The target is a DUF3828 domain-containing protein from Chryseobacterium.

Target sequence: MKKLFFCLSVFLFLFSCTKKDAGPNVTGADAEISKVLEKFYEAYGKSSETLYSKPIAEDVFTPEIKNEIEEIISASRKDMERIRKSAHPEDKPLILEGSVFTSLYEGYTQYKINSIKIRDLKPEVKIADVTVGFENASVSPKIQWSENVHLVNSPGNTWRIDNITFDKIAQVKDLKTRLNDLRAEFK

Starting minibinder: MKRYVLNVRPRRGARPPRFFIYGIFSFDGEPKRIRFLFRSSSGRRVSVDKPVRARSPEELRRKVEEVMRAKDPNVDMREYEFTLVPLDER

Structure prediction before any mutation:
Amino acid sequence: MKKLFFCLSVFLFLFSCTKKDAGPNVTGADAEISKVLEKFYEAYGKSSETLYSKPIAEDVFTPEIKNEIEEIISASRKDMERIRKSAHPEDKPLILEGSVFTSLYEGYTQYKINSIKIRDLKPEVKIADVTVGFENASVSPKIQWSENVHLVNSPGNTWRIDNITFDKIAQVKDLKTRLNDLRAEFK
Amino acid sequence: MKRYVLNVRPRRGARPPRFFIYGIFSFDGEPKRIRFLFRSSSGRRVSVDKPVRARSPEELRRKVEEVMRAKDPNVDMREYEFTLVPLDER
């Protein structure tokens, strides 16, 4: 339909403001957070292969998360070499499979950032809770879920991913738990 | 249309050898491919996909446990978390 629904942007209406999307379209922080998430999903969202083929991005994760990923990849590479030289080179090495950073093992075909909520944790430290919707349309019926991405901004740094709370379809509750489990399993 | 994600994974402290089991499952009478990943005490990893047919969550659990015991007769099911999460009721 047409006329009046087109008075406002498609995105807004039914409902412009007053508890509508008049919320922050907003701020430089929202744009920066969106850019970090777009970079993150583009590089790592659909498969683990980028973790092996390129250095881990400097500006996506907090140092703690980045270091943990690097430890896991290093251990994986060492195990691949050990298996290659072993009496059973046909064995499956310790290797990341499936989608490490999302809830569904098969990954997603599309995602959408649904909301960004920012608050002060301390005078110089901000956190963001981002709700991201996902879909995998490679199966029928398609599968849909949502996750919460947690980012932190502290002095001297840009926004960085500190954790992800997964949907209950995941094997574990969040990214920190998944990485800890992988580190332990790969050692 | 009622689909589930099956996950079976070791709880914290589970002793080797360990299983990691995954699949998308429905109780529609058709076999579904379930992935059984097993890590032996020697550190070797084996992955196999097996067709599994079950009419109920209880039967599915029993059949999955049968595969686990066939591979490791000493497995302690108390060391494993079995989850079956609906996909279509979200």

All structures and binding outcomes here are computed predictions, untested by experiment.

Problem: The binder's Asn7 hydrogen-bonds to the backbone of target Ile169 and touches Gln171. Its Arg18 forms a salt bridge with target Glu185, its Tyr22 lies against target Tyr105 and hydrogen-bonds to Glu106, and its Ser47 grazes target Lys92. What does Asn7Phe/Arg18Glu/Tyr22Ser/Ser47Arg do at these strand positions?

Solution: Predicted binding is far weaker, and the mutant cannot be placed reliably. Glu18 may repel target Glu185, and serine lacks tyrosine's reach, but the effects cannot be separated.

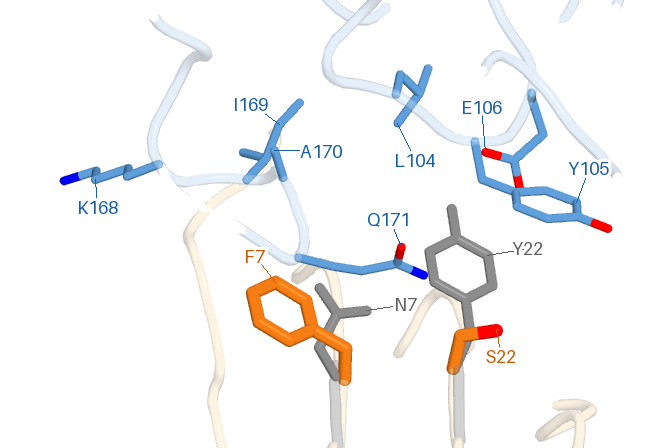
Tyr22Ser and Asn7Phe are overlaid on the baseline pose near target Tyr105, Glu106, Ile169 and Gln171, with old side chains gray, new ones orange and target residues blue. The close-ups each come from a single predicted structure, whose polar contacts are dashed; only those that persist from model to model count as bonds in the text.

Problem: In the binder's terminal loops, Met1 brushes target Pro141, and Leu87 rests against target Ile143 and Ile169. How does Met1Phe/Leu87Pro fare?

Solution: The mutant has much lower predicted affinity and no trustworthy pose. Proline may forfeit leucine's hydrophobic contact and constrain the loop, though Phe1 could contribute too.

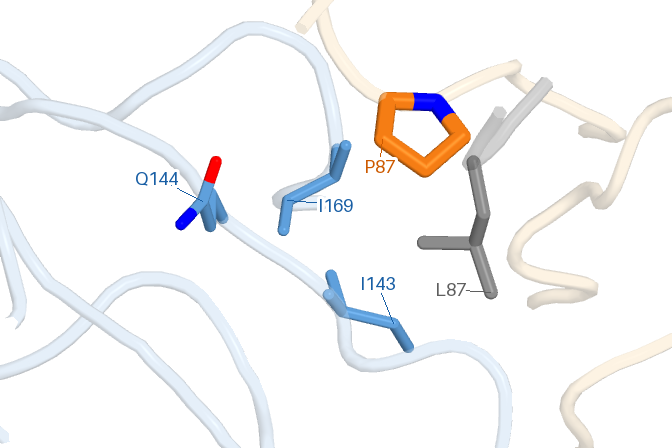
Leu87Pro is shown with target Ile143, Gln144 and Ile169.

Problem: The binder hydrogen-bonds to the target's backbone through Arg3 (at Pro141 and Lys142), Asn7 (at Ile169) and Arg90 (at Gln144). Its Arg9 and Arg90 also pair with target Asp181 and Asp167, respectively. What follows from Arg3Asn/Asn7Thr/Arg9His/Arg90Asn?

Solution: Binding is predicted to be far weaker, with no dependable placement. Replacing three long, positive side chains plausibly costs both reach and charge pairing.

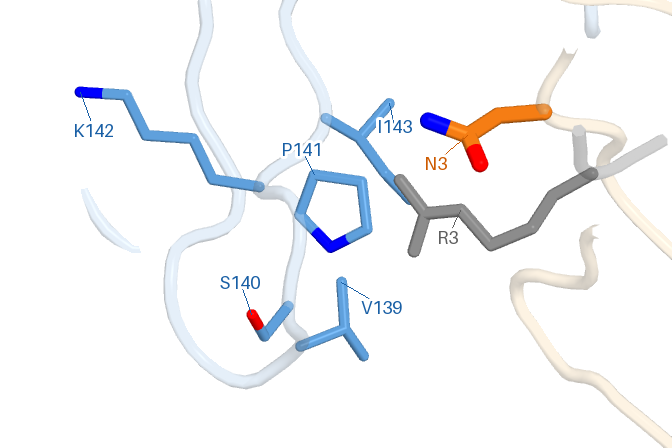
Arg3Asn appears beside the target stretch from Val139 to Ile143.

Problem: Binder Asn7, on the first strand, meets target Ile169 and Gln171, while binder Leu37, on the third, just reaches target Lys92. How does Asn7Leu/Leu37Gln compare with the baseline?

Solution: Predicted affinity is lower. Neither new residue holds a contact, and the binder shifts, gaining contacts with target Ile143 and Lys168 but losing others, including its Tyr22 hydrogen bond to target Glu106. Leucine's side chain cannot hydrogen-bond as asparagine's does, which may encourage the shift.

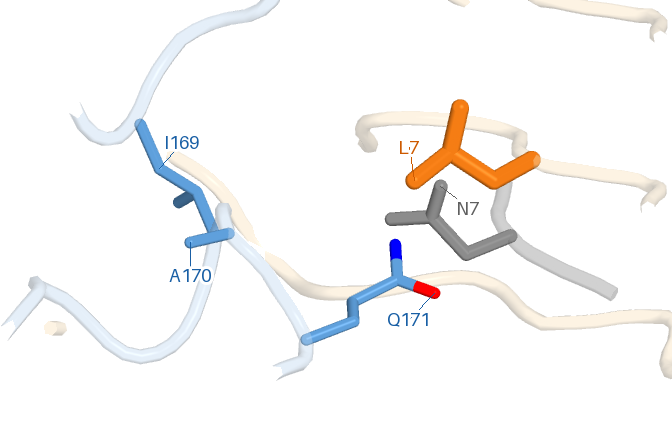
Asn7Leu is drawn with target Ile169, Ala170 and Gln171.

Problem: On the binder's fourth strand, Arg45 lies against target Leu94 and the like-charged Lys92, and hydrogen-bonds to the backbone of Pro93. Binder Ser47 skims the same lysine. What is the effect of Arg45Tyr/Ser47Val?

Solution: Predicted binding is stronger, and this mutant becomes the baseline. Tyr45 keeps the contacts with target Lys92 and Leu94 without the hydrogen bond, and Val47 settles against that lysine. Better packing along the lysine's hydrocarbon stem could be responsible, but neither substitution is tested alone.

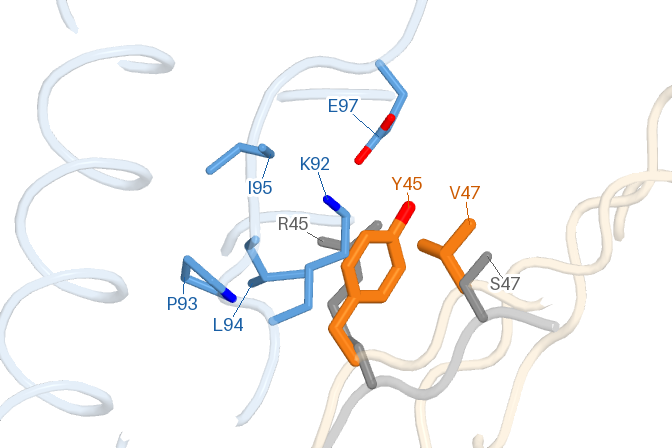
Arg45Tyr/Ser47Val is shown near target Lys92, Pro93 and Leu94.

Problem: The binder's last residue, Arg90, forms a salt bridge with target Asp167. What happens with Arg90Ser?

Solution: The result is weaker predicted binding. Ser90 makes no lasting contact. Elsewhere, binder Arg35 meets target Tyr105, while binder Tyr22 loses its hydrogen bond. The charge pair appears useful even at the end of the chain.

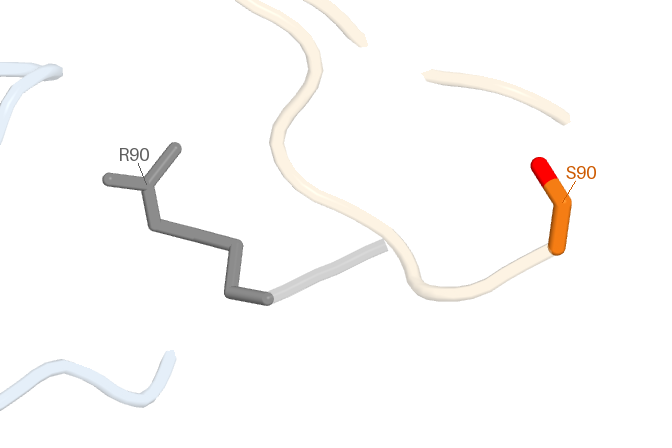
Arg90Ser is shown with the old binder overlaid on the new pose and no target residue near enough to draw.

Problem: In the current baseline, binder Leu37 sits against target Glu97. What does Leu37Trp do?

Solution: Predicted affinity is higher, and Trp37 is carried forward. It hydrogen-bonds to target Glu97 and leans on Tyr105. Tryptophan probably suits this mixed patch because it offers an NH to the acid and a broad ring to the tyrosine.

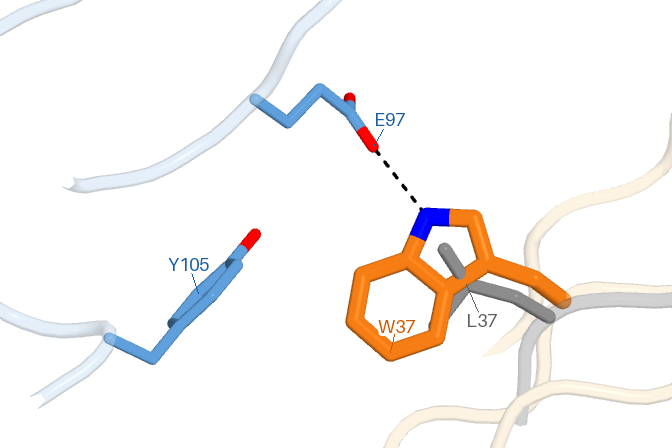
Leu37Trp appears with target Glu97 and Tyr105.

Problem: On the binder's second strand, Arg18 pairs with target Glu185, and Tyr22 engages target Tyr105 and Glu106. How does Arg18Val/Tyr22Leu fare?

Solution: Predicted binding is much weaker, and no credible pose emerges. These nonpolar side chains can supply neither the salt bridge nor the hydrogen bond, and either loss could matter.

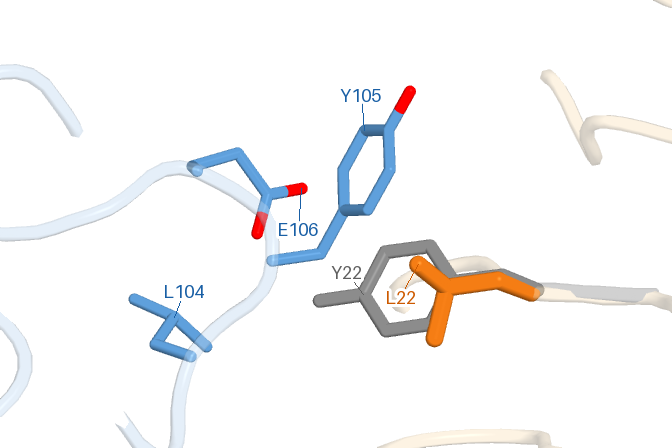
Tyr22Leu is overlaid on the baseline pose beside target Leu104, Tyr105 and Glu106.

Problem: Binder Tyr45 contacts target Lys92 and Leu94. The binder's neighboring Val46, helix residue Lys71 and loop residue Glu79 have no consistent target partners. What comes of Tyr45Arg/Val46Arg/Lys71Leu/Glu79Asp?

Solution: With higher predicted affinity, this mutant becomes the baseline. The restored Arg45 keeps both contacts, and its backbone hydrogen-bonds to that of target Lys92, which Arg46 only grazes. Binder Arg44 gains contact with target His88 and a salt bridge to Glu90, while binder Arg39 loses contact with target Leu94 and a hydrogen bond to Glu185. The fourth strand may sit better against this target loop, but four simultaneous substitutions cannot show that arginine beats tyrosine at position 45.

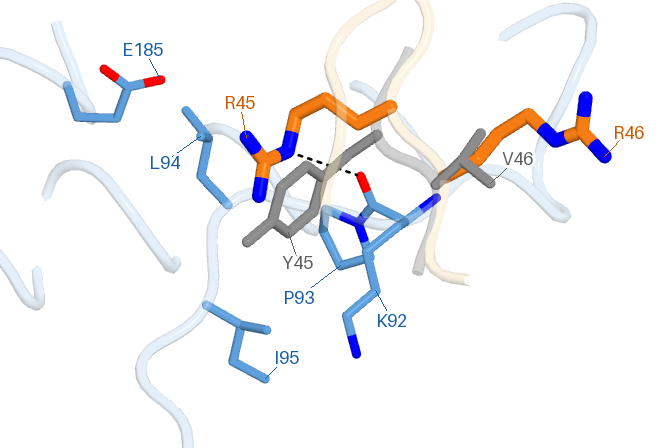
Tyr45Arg and Val46Arg are drawn with target Lys92 through Ile95 and Glu185.

Problem: Binder Phe20, on the second strand, rests against target Glu185, and binder Pro86, on the fifth, skims target Ile169. What is the effect of Phe20Pro/Pro86Val?

Solution: This mutant shows far weaker predicted binding. Neither new residue stays in touch with the target. Proline removes the aromatic contact and may distort the strand that also carries binder Arg18 and Tyr22, though Val86 could play a part.

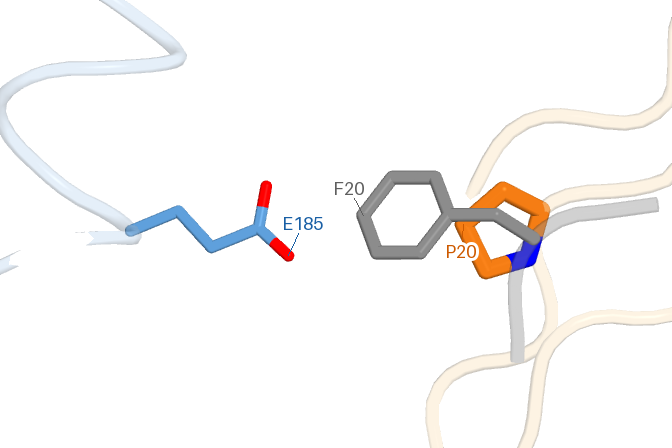
Phe20Pro is shown beside target Glu185.

Problem: Binder Arg9 now only brushes target Gln171 and Asp181, while binder Arg45 lies along target Lys92 and Leu94 with its backbone hydrogen bond. What does Arg9Ala/Arg45Pro do?

Solution: Affinity is predicted to be lower. Ala9 contacts target Gln171, but Pro45 makes only glancing contacts, and binder Arg44 loses its bridge to target Glu90 and its packing against Asp91. Proline, with its constrained backbone and no amide hydrogen, probably disturbs the strand, although Ala9 may share the blame.

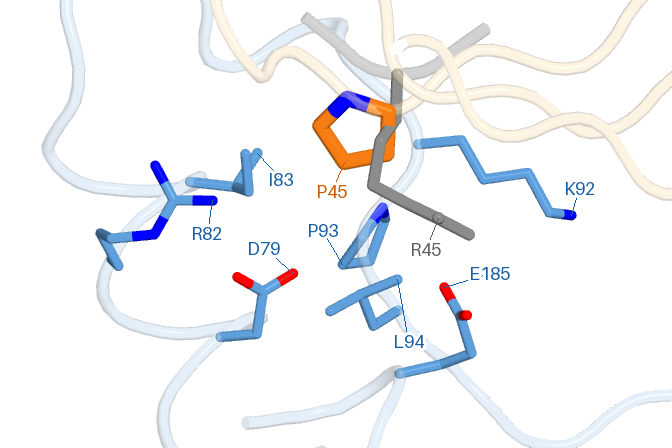
Arg45Pro appears among target residues including Arg82, Ile83, Lys92 and Leu94.

Problem: Glu81, on the binder's fifth strand, has no regular partner on the target. How does Glu81Leu compare with the baseline?

Solution: Predicted affinity is essentially unchanged, and the baseline keeps Glu81. Leu81 finds no partner either, which probably explains the tolerance. Binder Val5 and Val85 gain contacts with target Gln171, and binder Arg90 hydrogen-bonds to the backbone of target Gln144, without evident benefit.

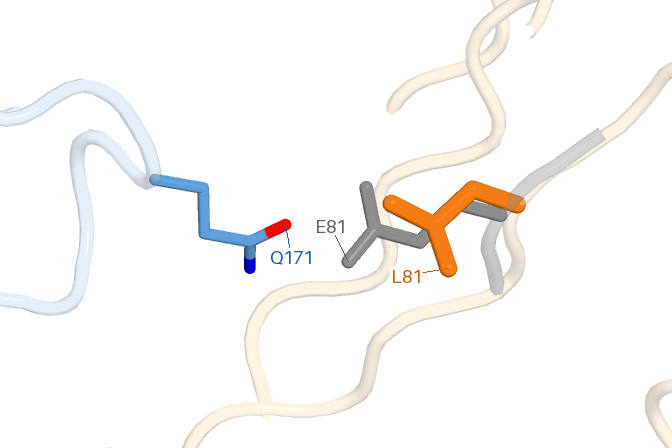
Glu81Leu is drawn with target Gln171.

Problem: Binder Leu87 sits in the final loop, against target Ile143 and Ile169. What happens with Leu87Lys?

Solution: Predicted binding is much weaker, and the mutant has no reliable placement. Two isoleucines offer nothing to offset the cost of burying a charge, so this site likely needs a hydrophobic side chain of leucine's shape.

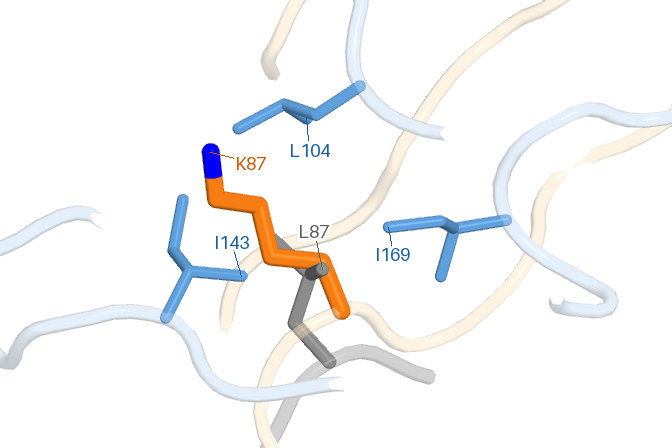
Leu87Lys is shown with target Leu104, Ile143 and Ile169.

Problem: Binder Arg3 lies on target Pro141 and hydrogen-bonds to the backbone of Pro141 and Lys142, while binder Val47 rests on target Lys92. What follows from Arg3Lys/Val47Gln?

Solution: Far lower predicted affinity results. Lys3 still touches target Pro141 but bonds to the backbone of Ser140 instead. Gln47 stays against target Lys92 and adds a hydrogen bond to it. Binder Arg35 gains a hydrogen bond to target Tyr105, and binder Leu87 parts from target Ile169. Lysine may not replace arginine's several hydrogen-bond donors, but the contacts do not fully explain so large a drop, and either substitution could cause it.

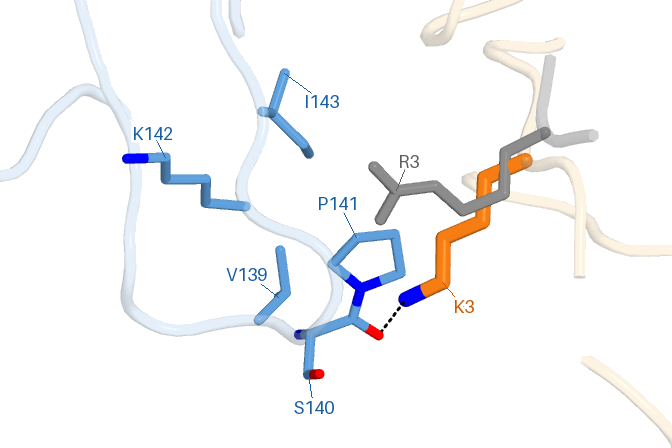
Arg3Lys appears near target Ser140, Pro141 and Lys142.

Problem: Binder Tyr22 contacts target Tyr105 and hydrogen-bonds to Glu106, and binder Arg90 pairs with target Asp167. What comes of Tyr22Ile/Arg90Asp?

Solution: Binding is predicted to be far weaker. Ile22 reaches only target Tyr105, and Asp90, now sharing the charge of target Asp167, holds no contact. Binder Trp37 loses its hydrogen bond to target Glu97, and binder Arg45 its packing against target Lys92. Both substitutions remove a partner for a target acid, so both plausibly contribute.

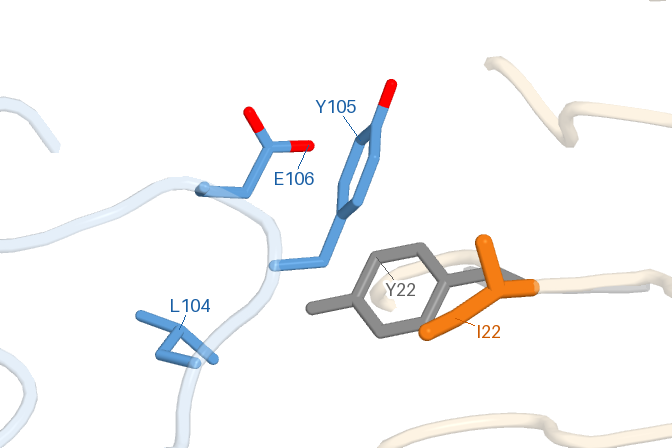
Tyr22Ile is drawn with target Leu104, Tyr105 and Glu106.

Problem: On the binder's second strand, Tyr22 lies against target Tyr105 and Glu106, hydrogen-bonding to the latter. What does Tyr22Val do alone?

Solution: Predicted affinity is much lower. Val22 keeps only the contact with target Tyr105. Binder Ile24 now meets target Glu106, and binder Trp37 touches target Glu97 without hydrogen-bonding to it. This single substitution suggests that nonpolar contact is not enough here, and that tyrosine's ring, hydroxyl or both are needed.

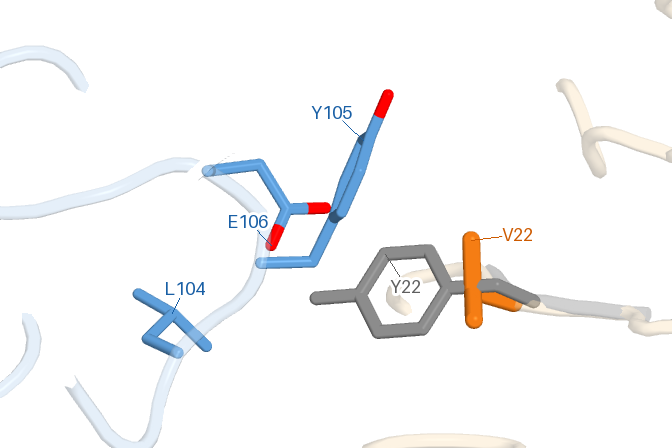
Tyr22Val is shown beside target Leu104, Tyr105 and Glu106.

The best design differs from the start by Leu37Trp/Val46Arg/Ser47Val/Lys71Leu/Glu79Asp, with position 45 back to arginine. Its predicted binding is far stronger than that of the start, and its interface is modelled with confidence.

Final minibinder: MKRYVLNVRPRRGARPPRFFIYGIFSFDGEPKRIRFWFRSSSGRRRVVDKPVRARSPEELRRKVEEVMRALDPNVDMRDYEFTLVPLDER

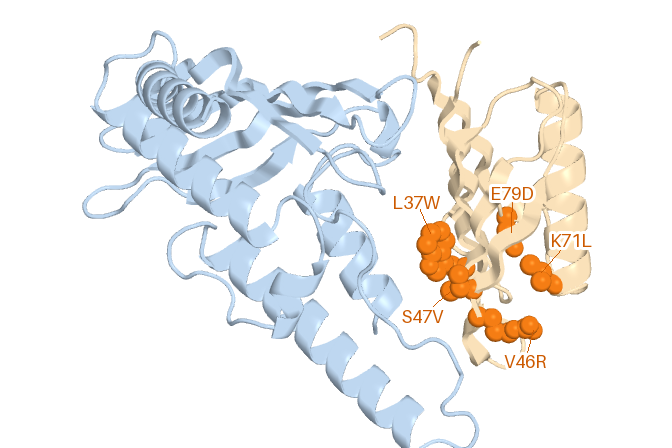
The final complex shows the target in pale blue and the binder in pale orange, with side chains that differ from the start as orange spheres.

The predictions favor aromatic hydrogen-bond donors at binder positions 22 and 37: tyrosine for target Glu106 and tryptophan for target Glu97, both resting on target Tyr105. They also favor hydrophobic Leu87 against target Ile143 and Ile169, a patch shared with binder Val5 and Val85, and positive Arg90 opposite target Asp167. Evidence from combined substitutions is less certain, but supports keeping Arg3 at the target's Pro141 loop, Arg18 and Phe20 at target Glu185, and polar Asn7 at target Gln171. It likewise supports a fourth strand with Arg44 facing target Glu90 and Asp91, and Arg45 and Val47 along target Lys92. The predictions disfavor small or aliphatic residues at binder position 22, lysine at 87, loss of the positive charge at 90 and, probably, proline at 20, 45 or 87.